# Substitutions in a minibinder against a universal stress protein

The target was a universal stress protein from Tissierellia bacterium.

Target sequence: MKKLLVPVDGSECSWKAVKTARLFAEAVPAEITVVYVIPDLSMYHAYGRDHTYEKNLYDASRYRAQGILDEAQKLFSDYDAGNVHYITKSGEPAAAIVECAKDNEMDTIVIGSRGMGRMARLLIGSVSSKVVSHAPCSVMVVR

Starting minibinder: MSELSPADLKKIAEFRKLLHIIEELIADFRERAKNGKDKEKLKKFIKQLEEMYKEIKKPLEEVEQ

Predicted complex (target, then binder):
């Protein structure tokens, strides 16, 4: 049974990646894990009002994560629930995805070519670029 | 304006990442609140995030000037 890891961030590219992974899983026996990476929020500790801001920021981040994973679940509403799993990780997105693939012995990462937001496009190469460079397994980049 | 150390520049970069995380949360929650089931909860999150954003951004701009 193939093990597919599908990172999502709520972008159209990530939803295309989910749909592509599902098509693959319908053609061959496969198990799909959908992962959302909650960004590293450690700098809020240094700001000096850490307990209030920390709780509010984590609560908001977890709420967004659940909303994104709920959207992914809708794309699998008519799929065998035993063959799709949903998880969250925390950290820098590319590193967390690579670590998740290693720890779970994933056969393939199916990832969208671009992420959400203007900063993902402006500051550095895409998360997918970093994942391709460091992945412990095959990477399918979906446009 | 005074020159910033490499350590200061690294700290500034980390706070800018935090500001962008907050911006993305606000944008997502505004979109979901338009017709969402949890409209009041999302509005509360947005208000808190906007206050947090302002409190982080103001001293950051002062350091960069």
């Amino acid at each position: 049974m193939k093990k597919l890891l599908v990172p999502v961030d709520g972008s159209e590219c990530s939803w295309k990646a989910v749909k592509t992974a599902r098509l693959f899983a319908e053609a061959v026996p496969a198990e799909i894990t959908v992962v959302y990476v909650i960004p590293d929020l450690s700098m809020y500790h240094a700001y000096g009002r850490d307990h209030t801001y920390e709780k509010n920021l984590y609560d908001a981040s977890r709420y967004r994560a659940q909303g994104i994973l709920d959207e992914a679940q809708k794309l699998f509403s008519d799929y065998d629930a035993g063959n799709v799993h949903y998880i969250t990780k925390s950290g820098e997105p590319a590193a967390a995805i690579v670590e998740c693939a290693k720890d779970n012995e994933m056969d393939t990462i199916v990832i969208g070519s671009r992420g959400m937001g203007r900063m993902a496009r402006l500051l550095i190469g895409s998360v997918s670029s970093k994942v391709v460079s460091h992945a412990p397994c095959s990477v399918m980049v979906v446009r | 304006m005074s020159e910033l150390s490499p350590a200061d520049l690294k700290k500034i970069a980390e706070f800018r990442k935090l500001l962008h995380i907050i911006e993305e949360l606000i944008a997502d929650f505004r979109e979901r609140a338009k017709n969402g089931k949890d409209k009041e909860k999302l509005k509360k999150f947005i208000k808190q995030l906007e206050e947090m954003y302002k409190e982080i951004k103001k001293p950051l701009e002062e350091v960069e000037q």

All structures and binding effects here were predicted rather than measured, so experiments might show otherwise.

## Around target Tyr63, Tyr53 and Arg64

The first variant carried L42I, and predicted binding moved downward. Binder Leu42, in helix 2, had rested against target Tyr63, whereas isoleucine only grazed the ring. Binder Asp38 also stopped packing against it. Branching close to the backbone may have been an awkward fit here. The starting design remained the running best.

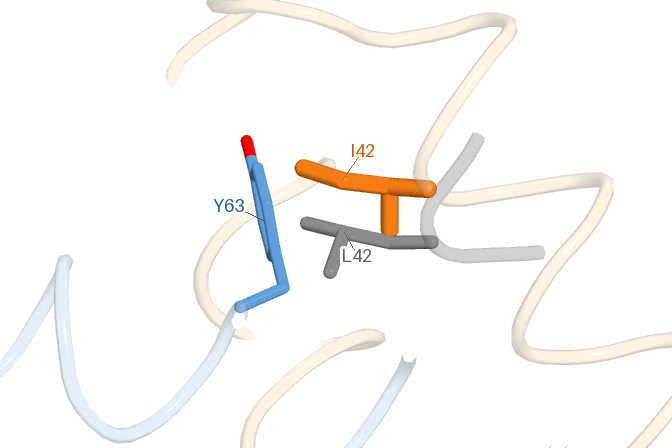
L42I beside target Tyr63, with the old side chain in gray, the new one in orange and the target in blue. Only one of the repeated predictions is pictured each time, with dashes for its possible hydrogen bonds; the discussion ignores those that don't recur across predictions.

The variant with K11N and E55N was classed as neutral for predicted affinity and was not kept. Binder Asn55 preserved the hydrogen bond and packing that Glu55 had made with target Tyr53, suggesting that this contact needed no charge. Binder position 11 went from no stable contact to a faint one with target Tyr47.

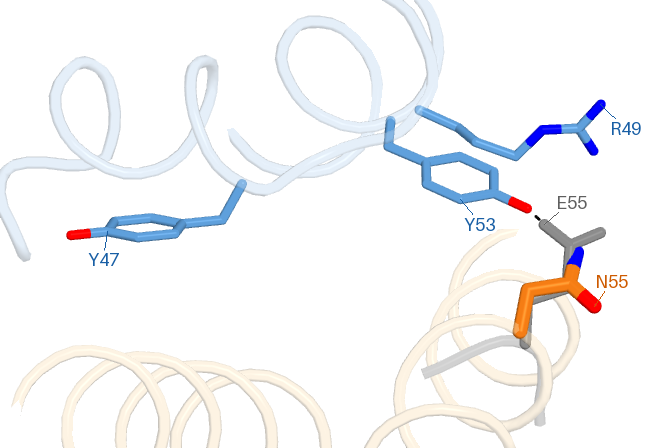
E55N with target Tyr47, Arg49 and Tyr53.

Next came D28N, which hurt predicted binding. Binder Asn28 lay against target Arg64 as the aspartate had, but binder Glu24 lost its salt bridge to that arginine. Removing a negative charge may have loosened the hold on its positive side chain. Asp28 stayed.

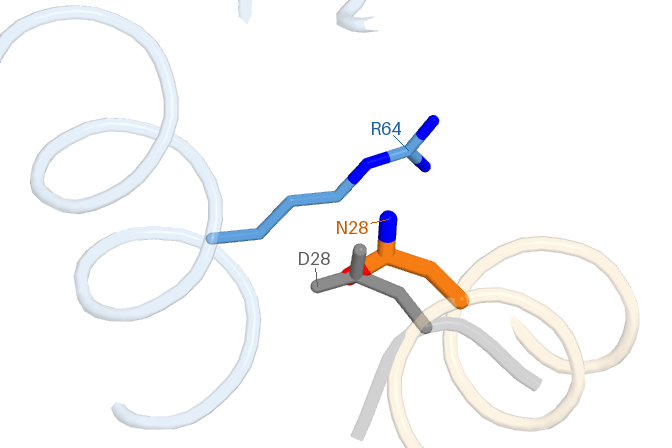
D28N beside target Arg64.

After I22L, Q48Y and L49V, modelled binding deteriorated sharply. In the running best, binder Leu49 sat against target Ala60, while binder Ile22 and Gln48 brushed target Leu57 and Asn56, respectively. The variant could not be placed reliably on the target, so there were no new contacts to show which substitution was responsible.

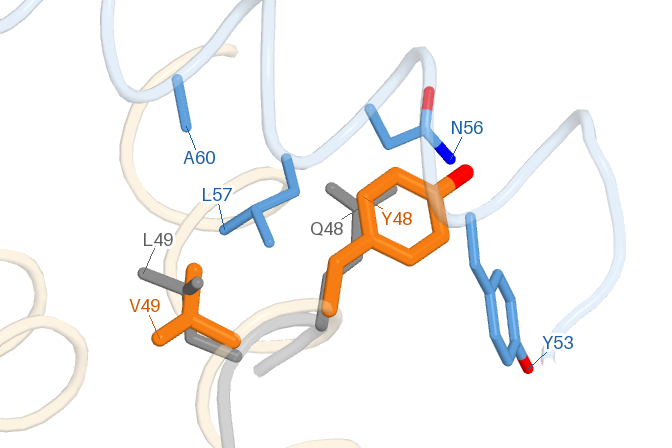
Q48Y and L49V with target Tyr53, Asn56, Leu57 and Ala60.

With E24R and E55G, predicted binding went down. Binder Arg24 put a positive charge near target Arg64, where glutamate had formed a salt bridge. Binder Gly55 gave up the hydrogen bond and packing with target Tyr53 and merely skimmed target Tyr47. Repulsion, lost contact and glycine's low helix propensity could each have contributed.

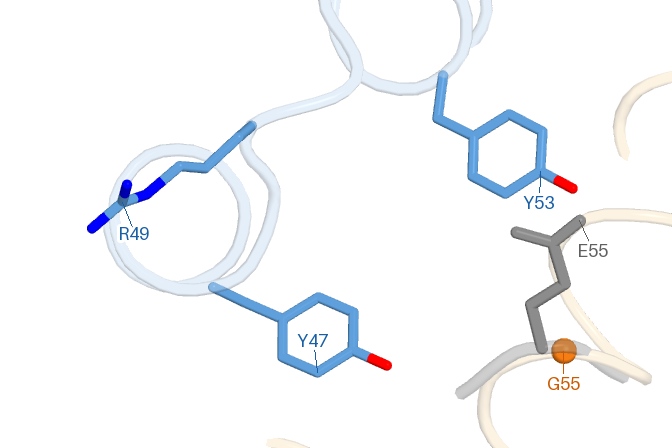
E55G with target Tyr47, Arg49 and Tyr53.

With F29Y installed, the design was predicted to be a far inferior binder. Binder Tyr29 retained the phenylalanine's contacts with target Ala60, Tyr63 and Arg64 and added hydrogen bonds to the backbone of Ala60 and Arg64. Binder Met52 gained contact with target Tyr44, but binder Glu24 lost its salt bridge. The contacts did not readily explain so large a drop, though burying a hydroxyl may have cost more than its bonds returned.

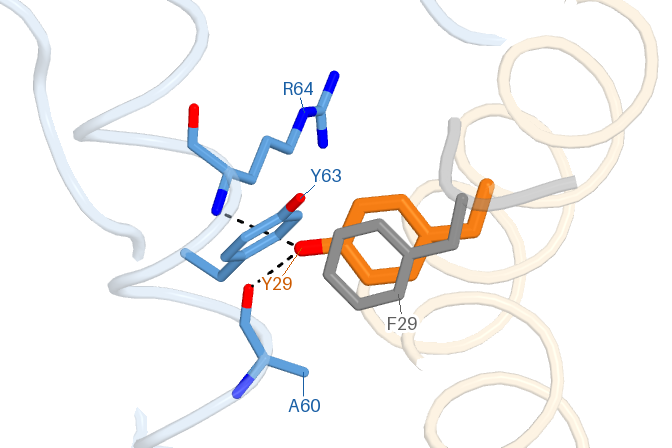
F29Y among target Ala60, Tyr63 and Arg64.

## The binder's N-terminal region and target Met43

For E3N, predicted binding moved in neither direction. This binder loop position made no lasting contact with the target as either glutamate or asparagine, which probably explained the indifference. The starting design was still the running best.

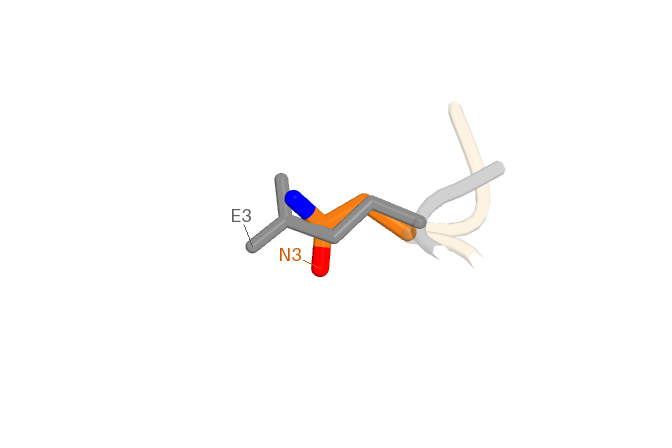
E3N, with no target residue near enough to be drawn.

The pair E14D and I56L was classed as enhancing predicted affinity. Binder Asp14 kept the glutamate's contact with target Met43 and added packing and a hydrogen bond with target Tyr47. Binder Leu56 settled against target Tyr44, whereas isoleucine had only grazed Tyr47, and binder Lys17 now reached Met43. Either substitution could have supplied the gain, and both entered the running best.

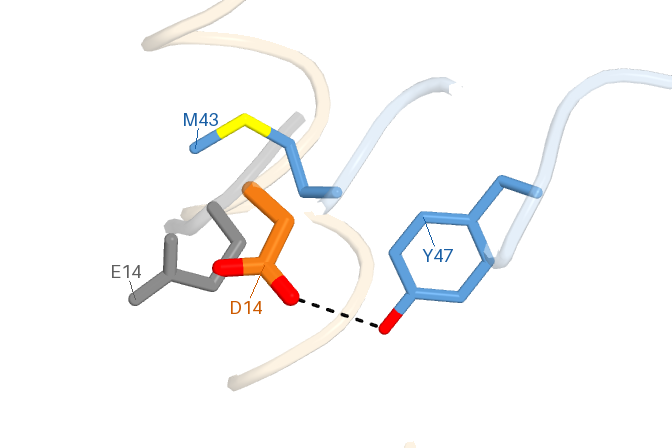
E14D with target Met43 and Tyr47.

The next variant combined K17W, L18W and D38I, which hurt modelled binding. Binder Trp17 left target Met43 for target Pro39, Pro93 and Leu123, while binder Trp18 covered target Met43 and Tyr44 just as leucine had. Binder Ile38 lost the aspartate's hydrogen bond and packing with target Tyr63, and binder Gln48 came away from target Asn56. The added bulk apparently did not offset those losses, or was itself a burden.

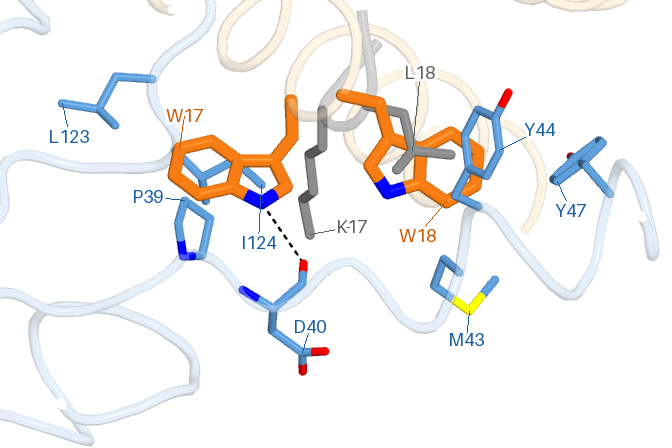
K17W and L18W with target residues including Pro39, Met43, Tyr44 and Leu123.

## Binder position 25 in the middle of helix 1

Following L25I and E55S, computed binding deteriorated greatly. The binder adopted a different pose, in which its residue 25 moved from target Ala60 and Arg64 to target Tyr44, Tyr53 and Leu57. Binder residue 55, by then only lightly touching Tyr53, instead lay against Arg64 and hydrogen-bonded to it. The shift suggested that the pair had undermined the original fit.

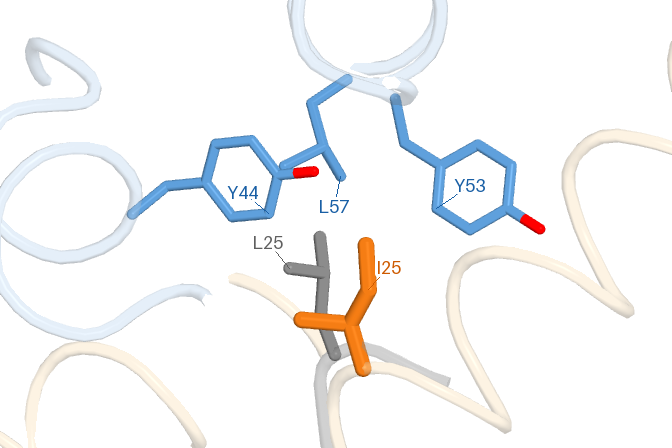
L25I with target Tyr44, Tyr53 and Leu57, the old binder superimposed on the new pose.

With L25W alone, predicted binding stayed put. Binder Trp25 kept the leucine's contacts with target Ala60 and Arg64 and spread onto target Pro39, Leu41, Leu57 and Ser61. Binder Asp28 traded packing against Arg64 for a salt bridge. However, binder Lys17 and Leu49 lost contact with target Met43 and Ala60, respectively, which may have cancelled the gains. The running best kept Leu25.

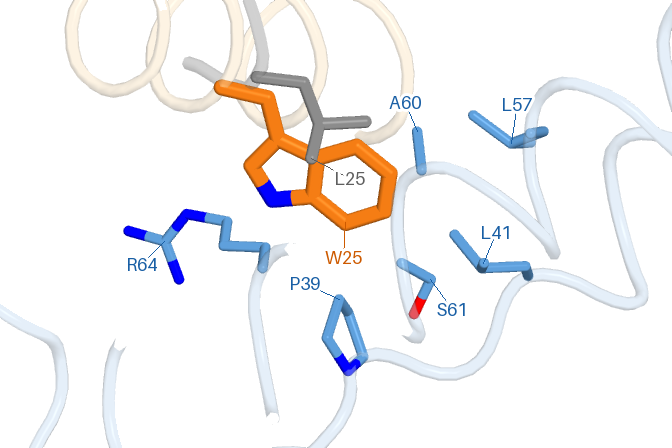
L25W among target Pro39, Leu41, Leu57, Ala60, Ser61 and Arg64.

Carrying D14V, L25R and F29M, the design was expected to be a much poorer binder. No dependable pose emerged, leaving the new contacts unknown. Valine could not have reproduced the side-chain hydrogen bond from binder Asp14 to target Tyr47. The other substitutions introduced a charge and removed a ring where the binder had covered target Ala60 and Arg64. Any of these might have mattered.

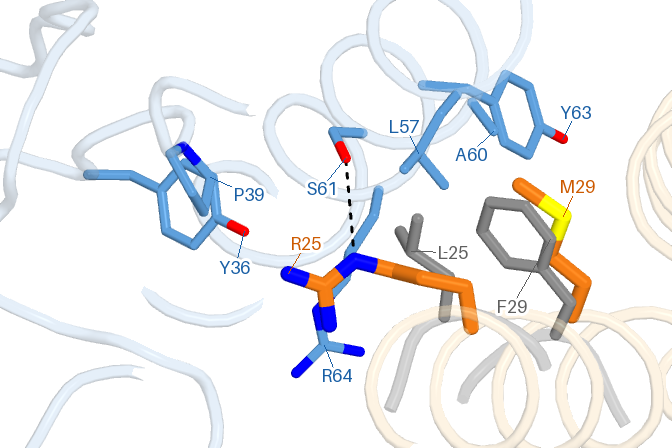
L25R and F29M with target residues including Pro39, Ala60, Tyr63 and Arg64.

## The target loops at Arg49, Pro39 and Met116

For P59Q, the direction of predicted binding was upward. Binder Pro59 had made no consistent target contact, but glutamine lay against target Arg49, and binder Glu62 formed a salt bridge with the same arginine. Proline lacks the backbone NH used in helical hydrogen bonding, so replacing it may also have steadied the end of helix 2. Gln59 was carried forward.

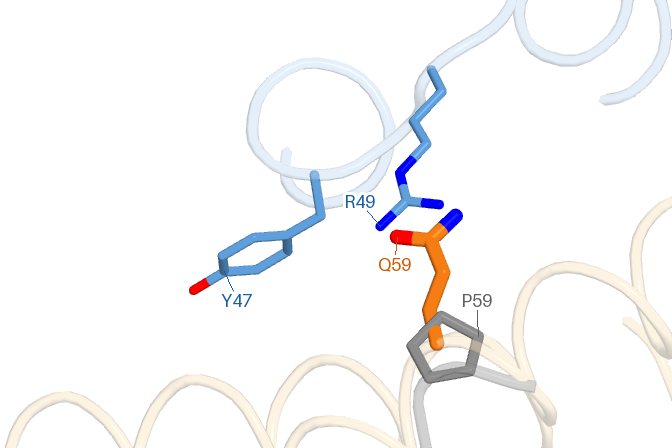
P59Q near target Tyr47 and Arg49.

The combination of L25W, L42A and M52I was classed as raising predicted affinity and became the running best. Binder Trp25 extended beyond target Ala60 and Arg64 to target Pro39, Leu41 and Ser61. Binder Ala42 still met target Tyr63, and binder Ile52 kept target Tyr53 and Leu57 while giving up Tyr44.

Elsewhere, binder Ile22 and Glu24 gained contact with target Leu57 and Met116, respectively, and binder Arg32 left target Gly67 and hydrogen-bonded to the Tyr63 backbone. Binder Ile21 came off Leu41, and binder Asp38 lost its hydrogen bond to Tyr63. Since L25W alone had been neutral in an earlier background, the gain could not be assigned to tryptophan. The accompanying substitutions may have helped the helices settle around it.

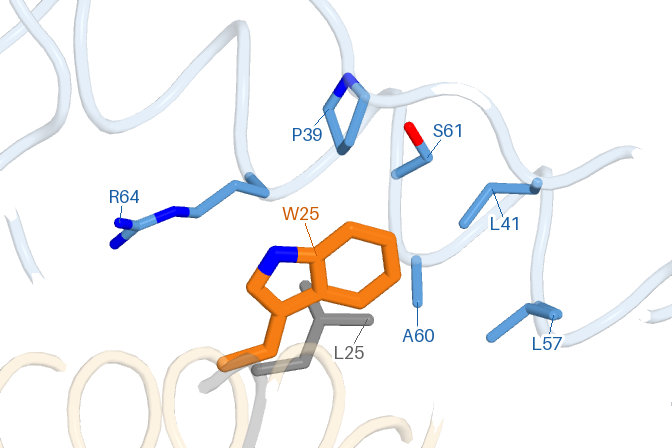
L25W with target Pro39, Leu41, Leu57, Ala60, Ser61 and Arg64.

After F15L and E24I, modelled binding improved. Both binder positions kept their partners, Leu15 against target Tyr47 and Ile24 against target Met116. Binder Ile21 regained target Leu41, and binder Arg32 and Gln59 added hydrogen bonds to the backbone of target Arg64 and Tyr47, respectively. Glu24 had no longer been bridging to Arg64, so a nonpolar residue may have better suited the neighbouring methionine, although neither substitution was tried alone. Both joined the running best.

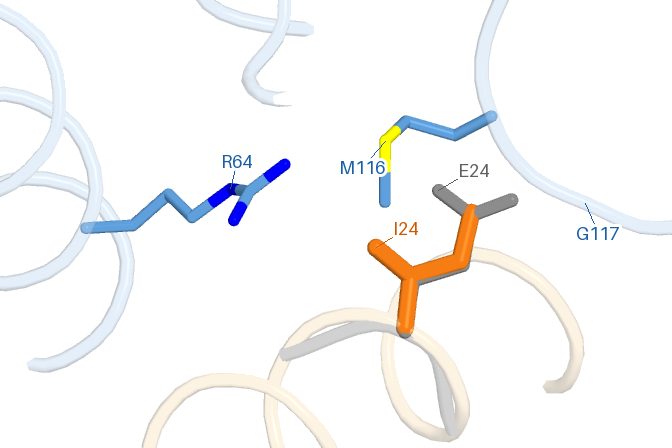
E24I with target Arg64, Met116 and Gly117.

## Along the target helix from Tyr53 to Arg64

With D14A and F45Q, predicted binding held about level, and neither was kept. Binder Ala14 still touched target Met43 and Tyr47 but lacked the aspartate's hydrogen bond. Binder Gln45 lost the ring's contact with target Asp59, kept target Ala60 and Tyr63, and hydrogen-bonded to the Ala60 backbone. Binder Ile21 left target Leu41, but new contacts from binder Ile52 to target Asn56 and binder Glu55 to target Tyr44 may have compensated.

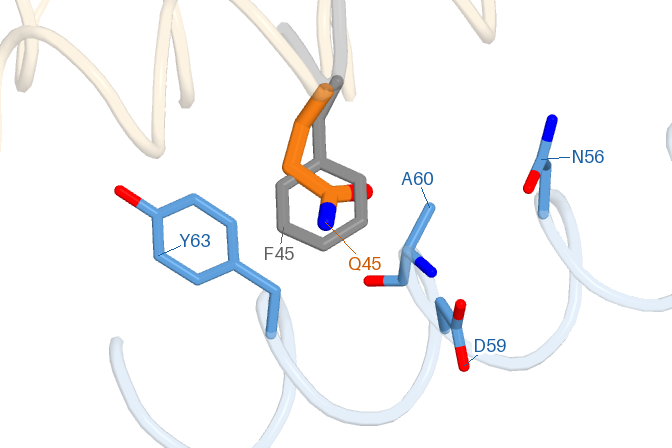
F45Q with target Asn56, Asp59, Ala60 and Tyr63.

With Q48E and I52S in place, the design was predicted to be an inferior binder. Binder Glu48 stayed against target Asn56, but binder Ser52 scarcely reached target Tyr53 and Leu57, which isoleucine had covered. Binder Glu55 and Trp25 picked up those residues, while binder Ile21 lost target Leu41. Reduced hydrophobic cover at position 52 seemed the likelier cause, though the added charge could not be excluded.

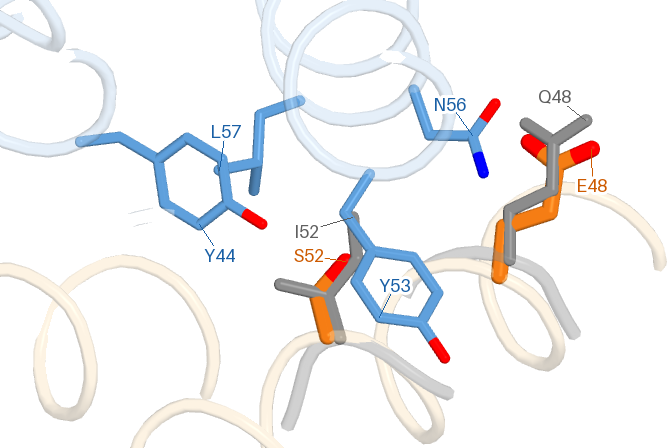
I52S and Q48E with target Tyr44, Tyr53, Asn56 and Leu57.

For H20S and W25F, computed binding showed no clear shift. Binder Ser20 lost the histidine's marginal contacts with target Met116, Gly117 and Arg118. Binder Phe25 retained the tryptophan's partners except target Leu41, which binder Leu18 took up. A smaller aromatic ring therefore appeared adequate, but the running best was unchanged.

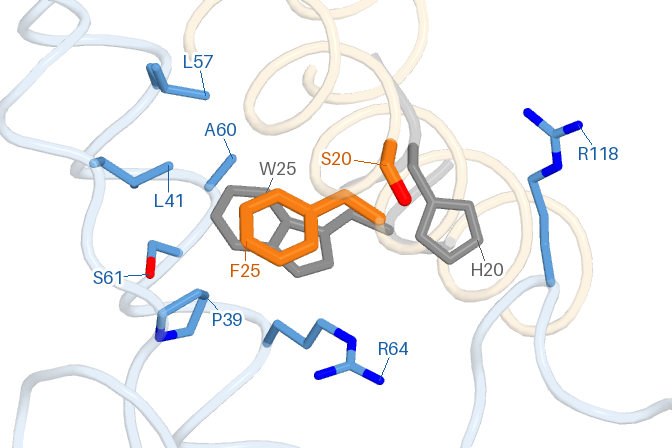
W25F and H20S with target residues including Pro39, Leu41, Ala60, Arg64 and Arg118.

The variant with D28N and F45A was classed as neutral for predicted affinity and was not adopted. Binder Asn28 replaced the salt bridge to target Arg64 with a hydrogen bond, and binder Ala45 kept target Tyr63 but lost target Asp59 and Ala60. The backbone of binder Ala42 gained a hydrogen bond to Tyr63, while binder Arg32 lost its bond to the Arg64 backbone. D28N may have cost less than before because there was no longer a Glu24 salt bridge to disturb.

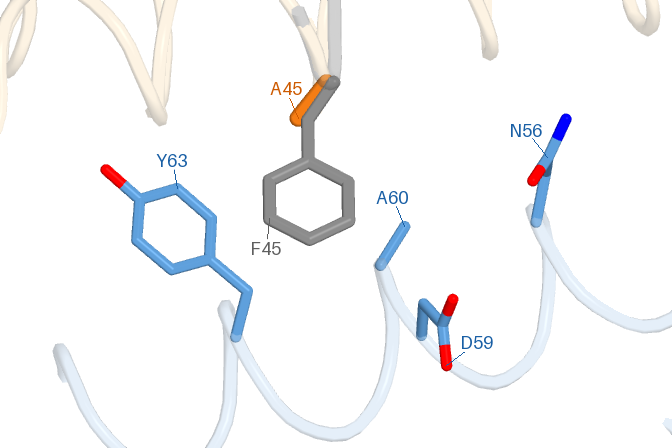
F45A with target Asn56, Asp59, Ala60 and Tyr63.

## The whole interface

The best design overall carried E14D, F15L, E24I, L25W, L42A, M52I, I56L and P59Q. It was predicted to bind far better than the starting design, and its interface was modelled with confidence.

Final sequence: MSELSPADLKKIADLRKLLHIIEIWIADFRERAKNGKDKEKAKKFIKQLEEIYKELKKQLEEVEQ

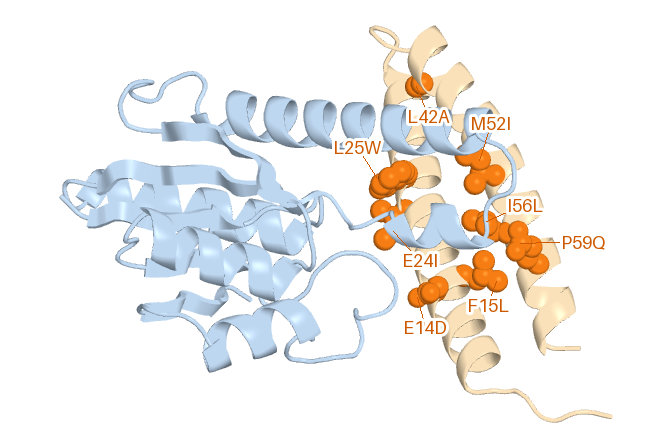
The final complex, with the target in pale blue, the binder in pale orange and the side chains changed from the start as orange spheres.

The predictions favored a largely hydrophobic binder face over the target helix from Tyr53 to Arg64. At its centre, binder Phe29 covered target Ala60, Tyr63 and Arg64, and tryptophan or phenylalanine at binder position 25 reached toward target Pro39. Nonpolar binder residues extended the patch, with Ile52 on target Tyr53 and Leu57, Leu18 and Leu56 on target Tyr44, and Ile24 on target Met116.

Around that face, the predictions favored glutamine over proline at binder position 59, and retained binder Asp14 beside target Tyr47 and binder Asp28 beside target Arg64. Both aspartates and binder Phe45 could be replaced in particular pairings at little predicted cost.

The predictions disfavored tyrosine at binder position 29, isoleucine at 42, and asparagine at 28 while Glu24 was bridging to target Arg64. On the less certain evidence of combined substitutions, they also argued against arginine at binder positions 24 or 25 near target Arg64, serine at 52, and glycine or serine at 55. Extra hydrogen bonds or larger rings did not by themselves ensure better predicted binding.